Antibody Fv variants against a helical face of FlgN

This site on FlgN from Candidatus Kryptonia poses a problem of mixed chemistry: its helices set leucines and isoleucines among acidic and basic side chains. An antibody has to cover the hydrophobic surface while leaving each nearby charge a partner or access to water. All structures here are modelled, and each effect on binding is a computational judgment of the predicted interface rather than a measurement.

Target: MKKFNSNTQLVQLIFDKLKEILELTLLIREMIVKEELETLPDHLSRREQKIEELSEFLNEFKKVKDKTMDPQRIRLEINAILDEVLKIDAENADNIREKMKRISEELNRLIERRKILNYLR

Starting Fv: VH: QVQLVQSGAEVKKPGASVKVSCKASGYGFTGYNMHWVRQAPGQGLEWMGYIRPADGYTKYHQNFKDRVTMTRDTSISTAYMELSRLRSDDTAVYYCAREDYSDKRDNKLEYWGQGTTVTVSS VL: DIVMSQSPSSLSASVGDRVTITCKSSQSVTLYLDGKNQLAWYQQKPGKSPKLLIYWASNRASGVPDRFSGSGSGTDFTLTISSLQPEDFATYYCQQRYPSYTFGQGTKLEIK

Computed backbone of the complex, before any changes:
């Protein structure tokens, strides 16, 4: 029984979801930059759920043949927003990787120091 | 301060390829898309495409899609644009331009390289 | 592809004049996402790189004098210079930044 009342309503749902995903992605970037990582997995999981919901709407949108909506114009905007999300996530992945490398190097240095101290004992 | 410094002028024959470089400084190179824009003599600006330096993703204008390749080397903060199968109408000044955007999605080309003149002569 | 058409192609004017340049897109450049107009204006002087003047159709870039203003929405956009100065003689381009980053053909502004 749950169907969208119109293709206009479907388009609204798509862009509402895209906005939520983009806002979460920007929040995740801010959290990474500030190293506020405690809830990062929760935010990533929440965004993944929204991406799954978006995918359902996009599958329905693939079926739209109504030229009065100009569906190609709408697809171009959808793709541009997704490209922006991918750009921000590439930055996020680089930042996380860099922070994890720093932490790993510090841990390795502590391990080697403990080996030296044990030897001298 | 943001600087984009491009490679020097090139003279090429029809059928050859050209690779223009754009060295970035004064900002985190991987954080901003790099656009390429050209301008033929006496003509307007023509957008060619962009590269996302963090992962190398590219988007090309349809007119260049089969002849342009945009790449980057993140270790030296440098973007490249290669145009193959050159024709005389590819004679132009080629610019790199950094997309400057904030958390408010104001995606604008505020920083431009000095331009690289490419001449294709028979 | 969205086609960007500027009018006029060239214009002669005197210092102190009010100048208006128009830009029309073949499709709306207003985003469904947030209602913002993805339209920028650039100034270019001979032998120089383009300079950003206006983004989001009406927002002046940093350091741009307030005699430059932009307006419009959807498909119809206008750049206005309220009192033309000697340094304003240049070529002006509109650019849609959504979805394909295309430029208008330019408007050359010359001294009368």

Numbering runs sequentially along each chain. Antibody residues are marked VH or VL, and unmarked residues belong to FlgN. Each variant is made from, and compared with, the best design so far, called the parent.

1. VL T30Q+Y98L. VL T30 has a backbone hydrogen bond to R73, while VL Y98 lies against R73, L76, E77 and A80, hydrogen bonding to R73 and the E77 backbone. The pair is predicted to stabilize the complex greatly, and this variant becomes the parent. VL Q30 keeps the backbone bond, and VL L98 meets R73, L76 and E77 without hydrogen bonds. Leucine may fit this patch better than a ring, though neither mutation is tested alone.

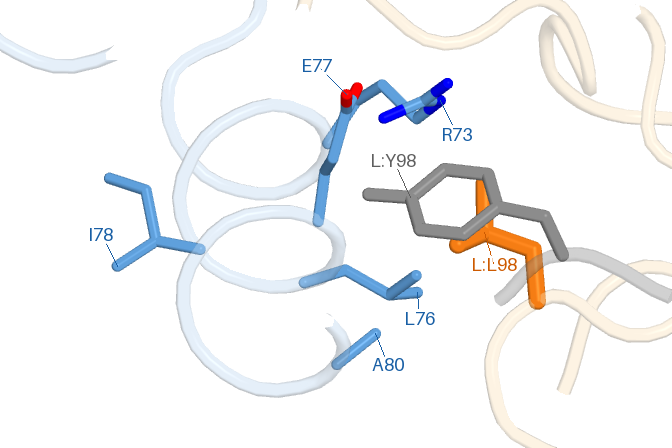
VL Y98L beside R73, L76, E77 and A80, with the old side chain gray, the new one orange and target residues blue. In every panel, a dashed line is a polar contact in that particular model; the discussion ignores those that don't recur across predictions.

2. VH G28T + VL Q38R+L98F. Of the old residues, only VL L98 has steady contacts, with R73, L76 and E77. Strong destabilization is predicted, so the parent stays. VH T28 reaches D94, VL F98 adds A80, and VL R38 finds no partner. The ring may crowd the helix, but the other mutations could share the blame.

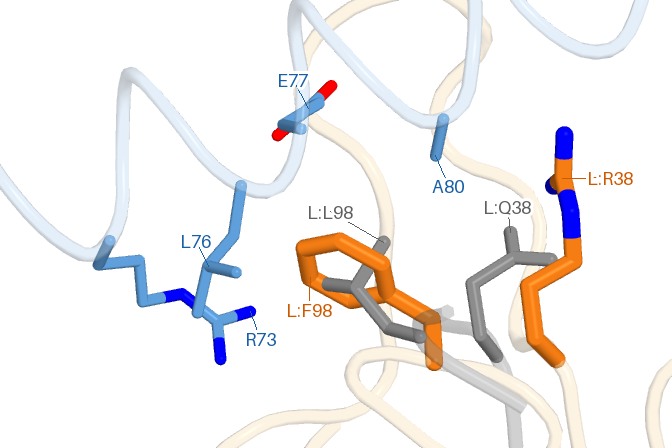
VL L98F+Q38R, shown with R73, L76, E77 and A80.

3. VL P99V replaces a proline resting on L76 and A80. It is predicted to stabilize the complex and is carried forward. Valine touches only L76. Elsewhere, VH R105 reaches L26, VL Q27 bonds to R73 and VL Y32 bonds to Q12, while VL L31 and VL Y32 lose some packing. Removing proline's backbone constraint may let the loops settle differently.

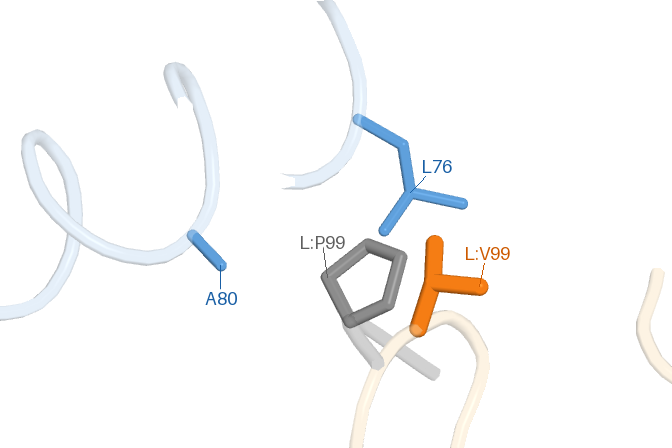
VL P99V beside L76 and A80.

4. VH T30Y+Y101I. VH T30 hydrogen bonds to D94, and VH Y101 bonds to E84 while covering E84, K87 and I88. The mutations are predicted to destabilize the complex markedly and are dropped. VH Y30 merely rests against D94, and VH I101 retains only K87. Losing the hydrogen bonds to these carboxylates is a plausible cost.

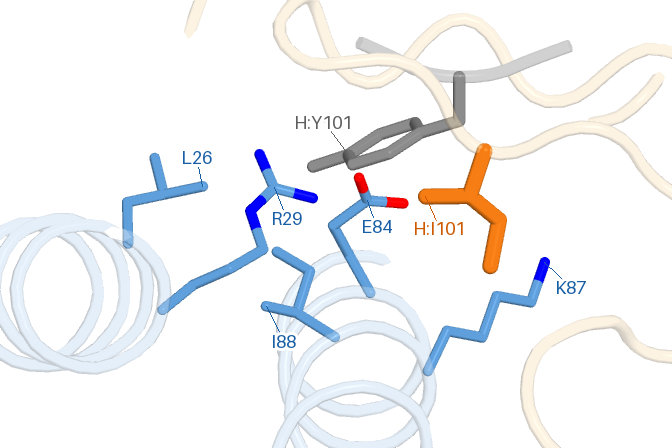
VH Y101I, shown with E84, K87 and I88.

5. VH N33V changes an asparagine that only grazes K87. The prediction is a less stable complex, and the parent stands. Valine packs against K87 and VH K104 gains bonds to R29 and E30, but VH Y101 loses its hold on E84 and K87. The branched side chain may displace that tyrosine.

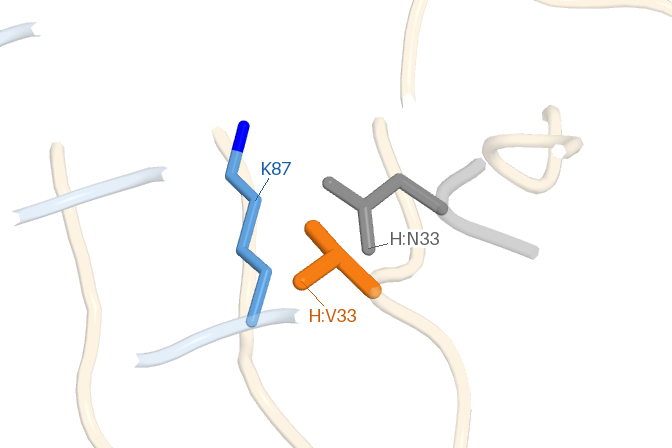
VH N33V beside K87.

6. VH D55I+D100E+R105Y. VH D55 brushes A90, VH D100 has no steady contact, and VH R105 lies along L22, L26 and E84, forming a salt bridge with the last. Together the mutations are predicted to destabilize the complex severely, and none is kept. The Fv cannot be placed reliably, so blaming the loss of arginine's charge remains a guess.

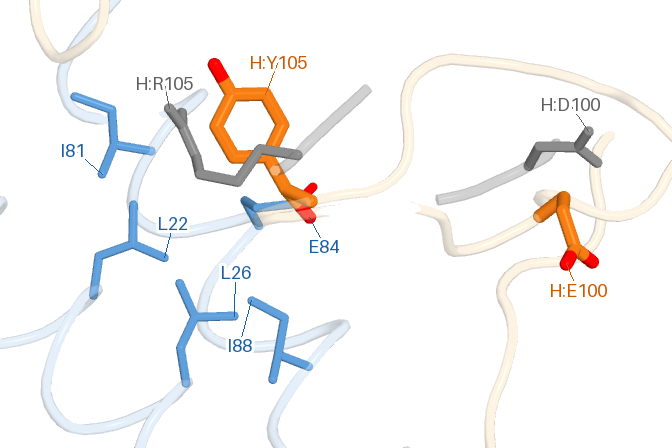
VH R105Y+D100E, shown with L22, L26 and E84.

7. VH Y101F + VL L33K. VH Y101 bonds to E84 and also covers K87 and I88, while VL L33 sits against K19 and I81. A large predicted destabilization leaves the parent in place. The Fv docks differently, with VH F101 at Q12 and VL K33 lacking any steady contact. The missing hydroxyl, a positive charge brought near K19, or both could be responsible.

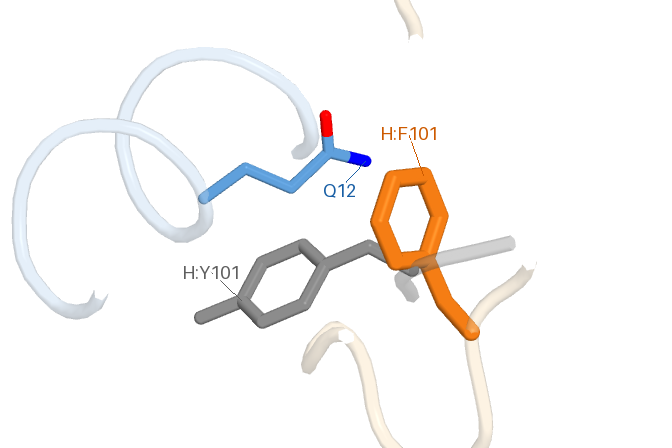
VH Y101F near Q12, with the old binder laid onto the new pose.

8. VH D106Y + VL Y32S+V99G. VH D106 has no steady partner, and VL V99 touches L76. VL Y32 rests on F15, bonds to Q12 and has a backbone bond to E77. This set is predicted to stabilize the complex and gives the new parent. In a shifted pose, VH Y106 spans E84, K87 and I88, with a backbone bond to E84 and a hydrogen bond to E91. VH Y101 switches from E84 to E91, VL S32 adds a bond to E77, and VL G99 scarcely reaches L76. Replacing an aspartate near glutamates with tyrosine plausibly helps, although this variant cannot apportion the credit.

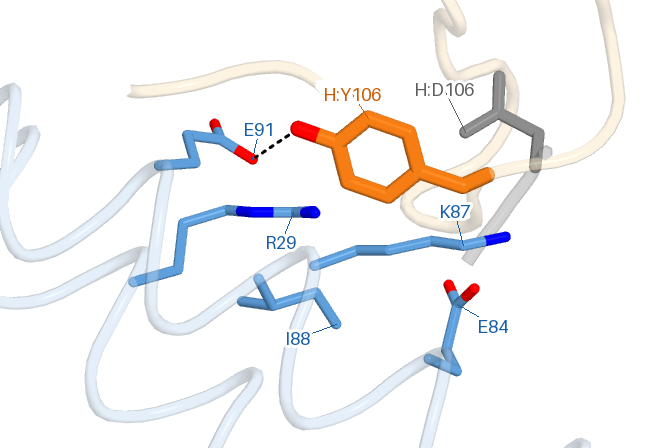
VH D106Y with E84, K87, I88 and E91, the old binder laid onto the new pose.

9. VH Y101K+R105N+Y106R. Both tyrosines bond to E91, VH Y106 also covers E84, K87 and I88, and VH R105 pairs with E84. The mutations are predicted to destabilize the complex and are set aside. VH K101 still touches E91, but VH N105 and VH R106 make no steady contact. Positive charge near glutamates apparently cannot replace well-seated side chains.

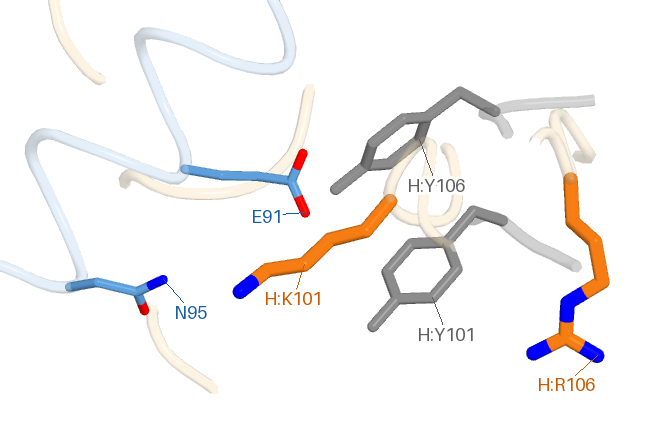
VH Y106R+Y101K with E91 and N95, the old binder laid onto the new pose.

10. VH G31L+R52I. VH G31 skims K87, A90, E91 and D94, and VH R52 leans on L86 and A90. The complex is predicted to be far less stable, so the parent is retained. No trustworthy pose emerges to explain this, though leucine may not fit where glycine approaches the helix.

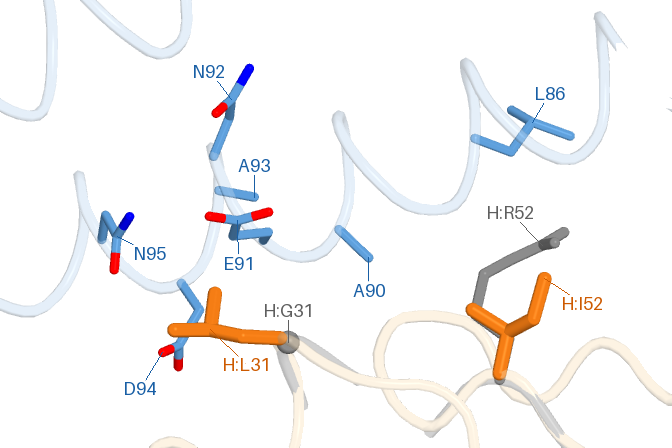
VH R52I+G31L with L86, A90, E91 and D94, the variant laid onto the parent's pose.

11. VL L31Y replaces a leucine lying against E77 and I81. This mutation alone is predicted to destabilize the complex greatly, and it is discarded. Tyrosine instead contacts A80 and bonds to its backbone, while VH Y101 loses E91. The larger side chain probably disturbs the seating of both chains.

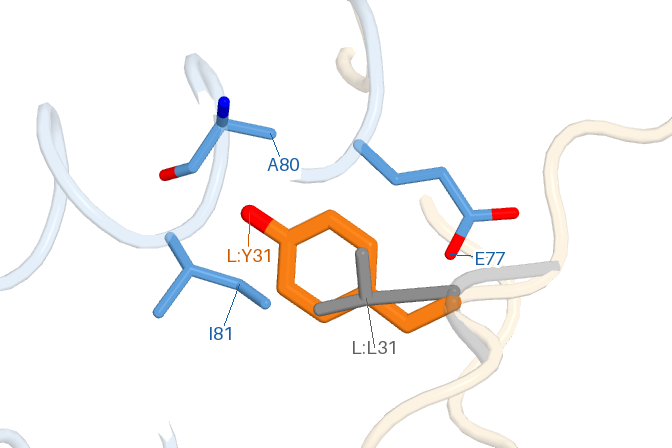
VL L31Y beside E77, A80 and I81.

12. VL L98W enlarges a leucine that now rests on L76. Predicted stability falls sharply, and the parent keeps leucine. The modelled pose is too uncertain to give contacts. Together with variants 1 and 2, the result suggests that aromatic rings are too bulky here.

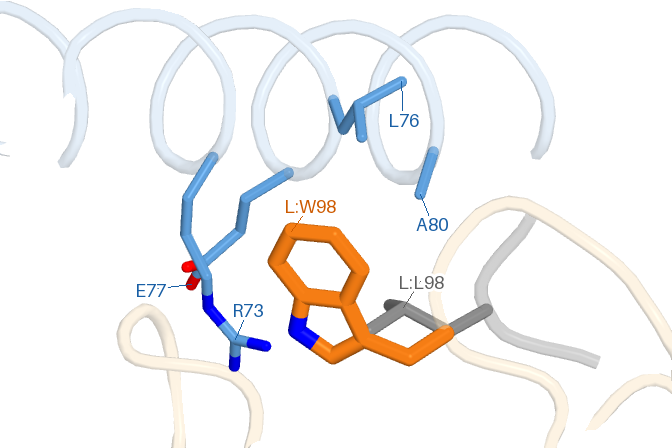
VL L98W, shown with R73, L76, E77 and A80.

13. VH G28S+Y106D + VL S32Y. VH G28 just reaches D94, VH Y106 engages E84, K87, I88 and E91, and VL S32 bonds to E77. The combination is predicted to destabilize the complex strongly and is not kept. VH S28 gains a bond to D94, but VH D106 disengages, VH Y101 loses E91, and VL Y32 keeps only the backbone bond to E77. Undoing two mutations of variant 8 is the likely cause.

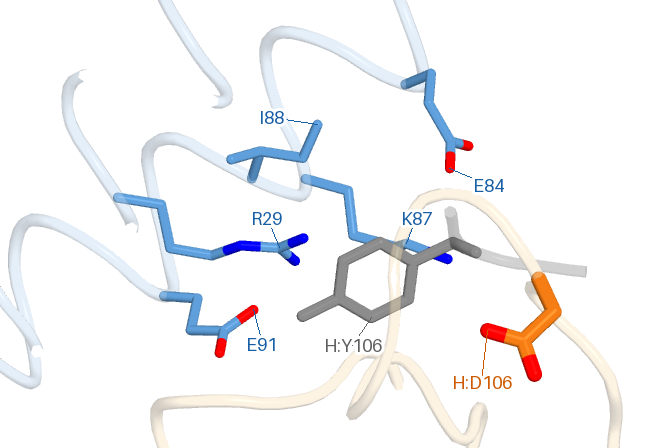
VH Y106D, shown with E84, K87, I88 and E91.

14. VH Y106T changes only the tyrosine that covers E84, K87 and I88 and bonds to E91. It is predicted to destabilize the complex, and the parent is unchanged. Threonine makes no steady contact, and the bonds from VH K59 to D83 and VH Y101 to E91 disappear. A hydroxyl seems insufficient without the ring's reach and surface.

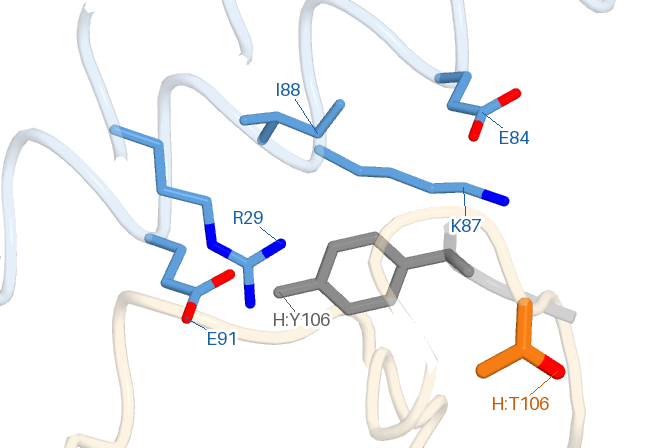
VH Y106T, shown with E84, K87, I88 and E91.

The best design overall is variant 8, predicted to form a far more stable complex than the start. It carries VH D106Y + VL T30Q+Y32S+Y98L+P99G.

Final Fv: VH: QVQLVQSGAEVKKPGASVKVSCKASGYGFTGYNMHWVRQAPGQGLEWMGYIRPADGYTKYHQNFKDRVTMTRDTSISTAYMELSRLRSDDTAVYYCAREDYSDKRYNKLEYWGQGTTVTVSS VL: DIVMSQSPSSLSASVGDRVTITCKSSQSVQLSLDGKNQLAWYQQKPGKSPKLLIYWASNRASGVPDRFSGSGSGTDFTLTISSLQPEDFATYYCQQRLGSYTFGQGTKLEIK

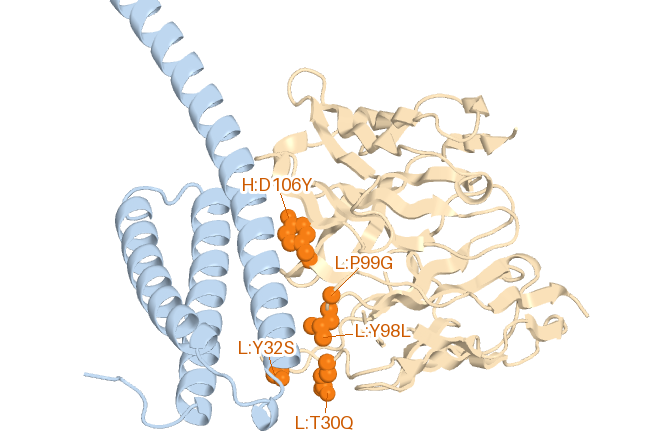
The whole final complex, with FlgN pale blue, the Fv pale orange and side chains that differ from the start as orange spheres.

On VH, the predictions favor side chains that combine packing with polar bonds along the stretch from D83 to R97. Tyrosine at VH 106 has the most direct support, and VH Y101 joins it at E91. Around them, VH R105, VH E99 and VH K59 pair with E84, K87 and D83 respectively, VH R52 covers L86 and A90, and VH T30 bonds to D94 and R97, although none of these is tested alone.

On VL, the predictions favor leucines at positions 31 and 98, against I81 and L76, and less certainly at 33. Hydrogen bonds from VL Q27, VL S28 and VL Q30 hold R73, and VL S32 holds E77. The predictions argue against aromatic rings at VL 31 or VL 98, proline at VL 99, valine at VH 33 and short side chains at VH 106. Combined mutations also cast doubt on bulk at VH 31 and lysine at VL 33.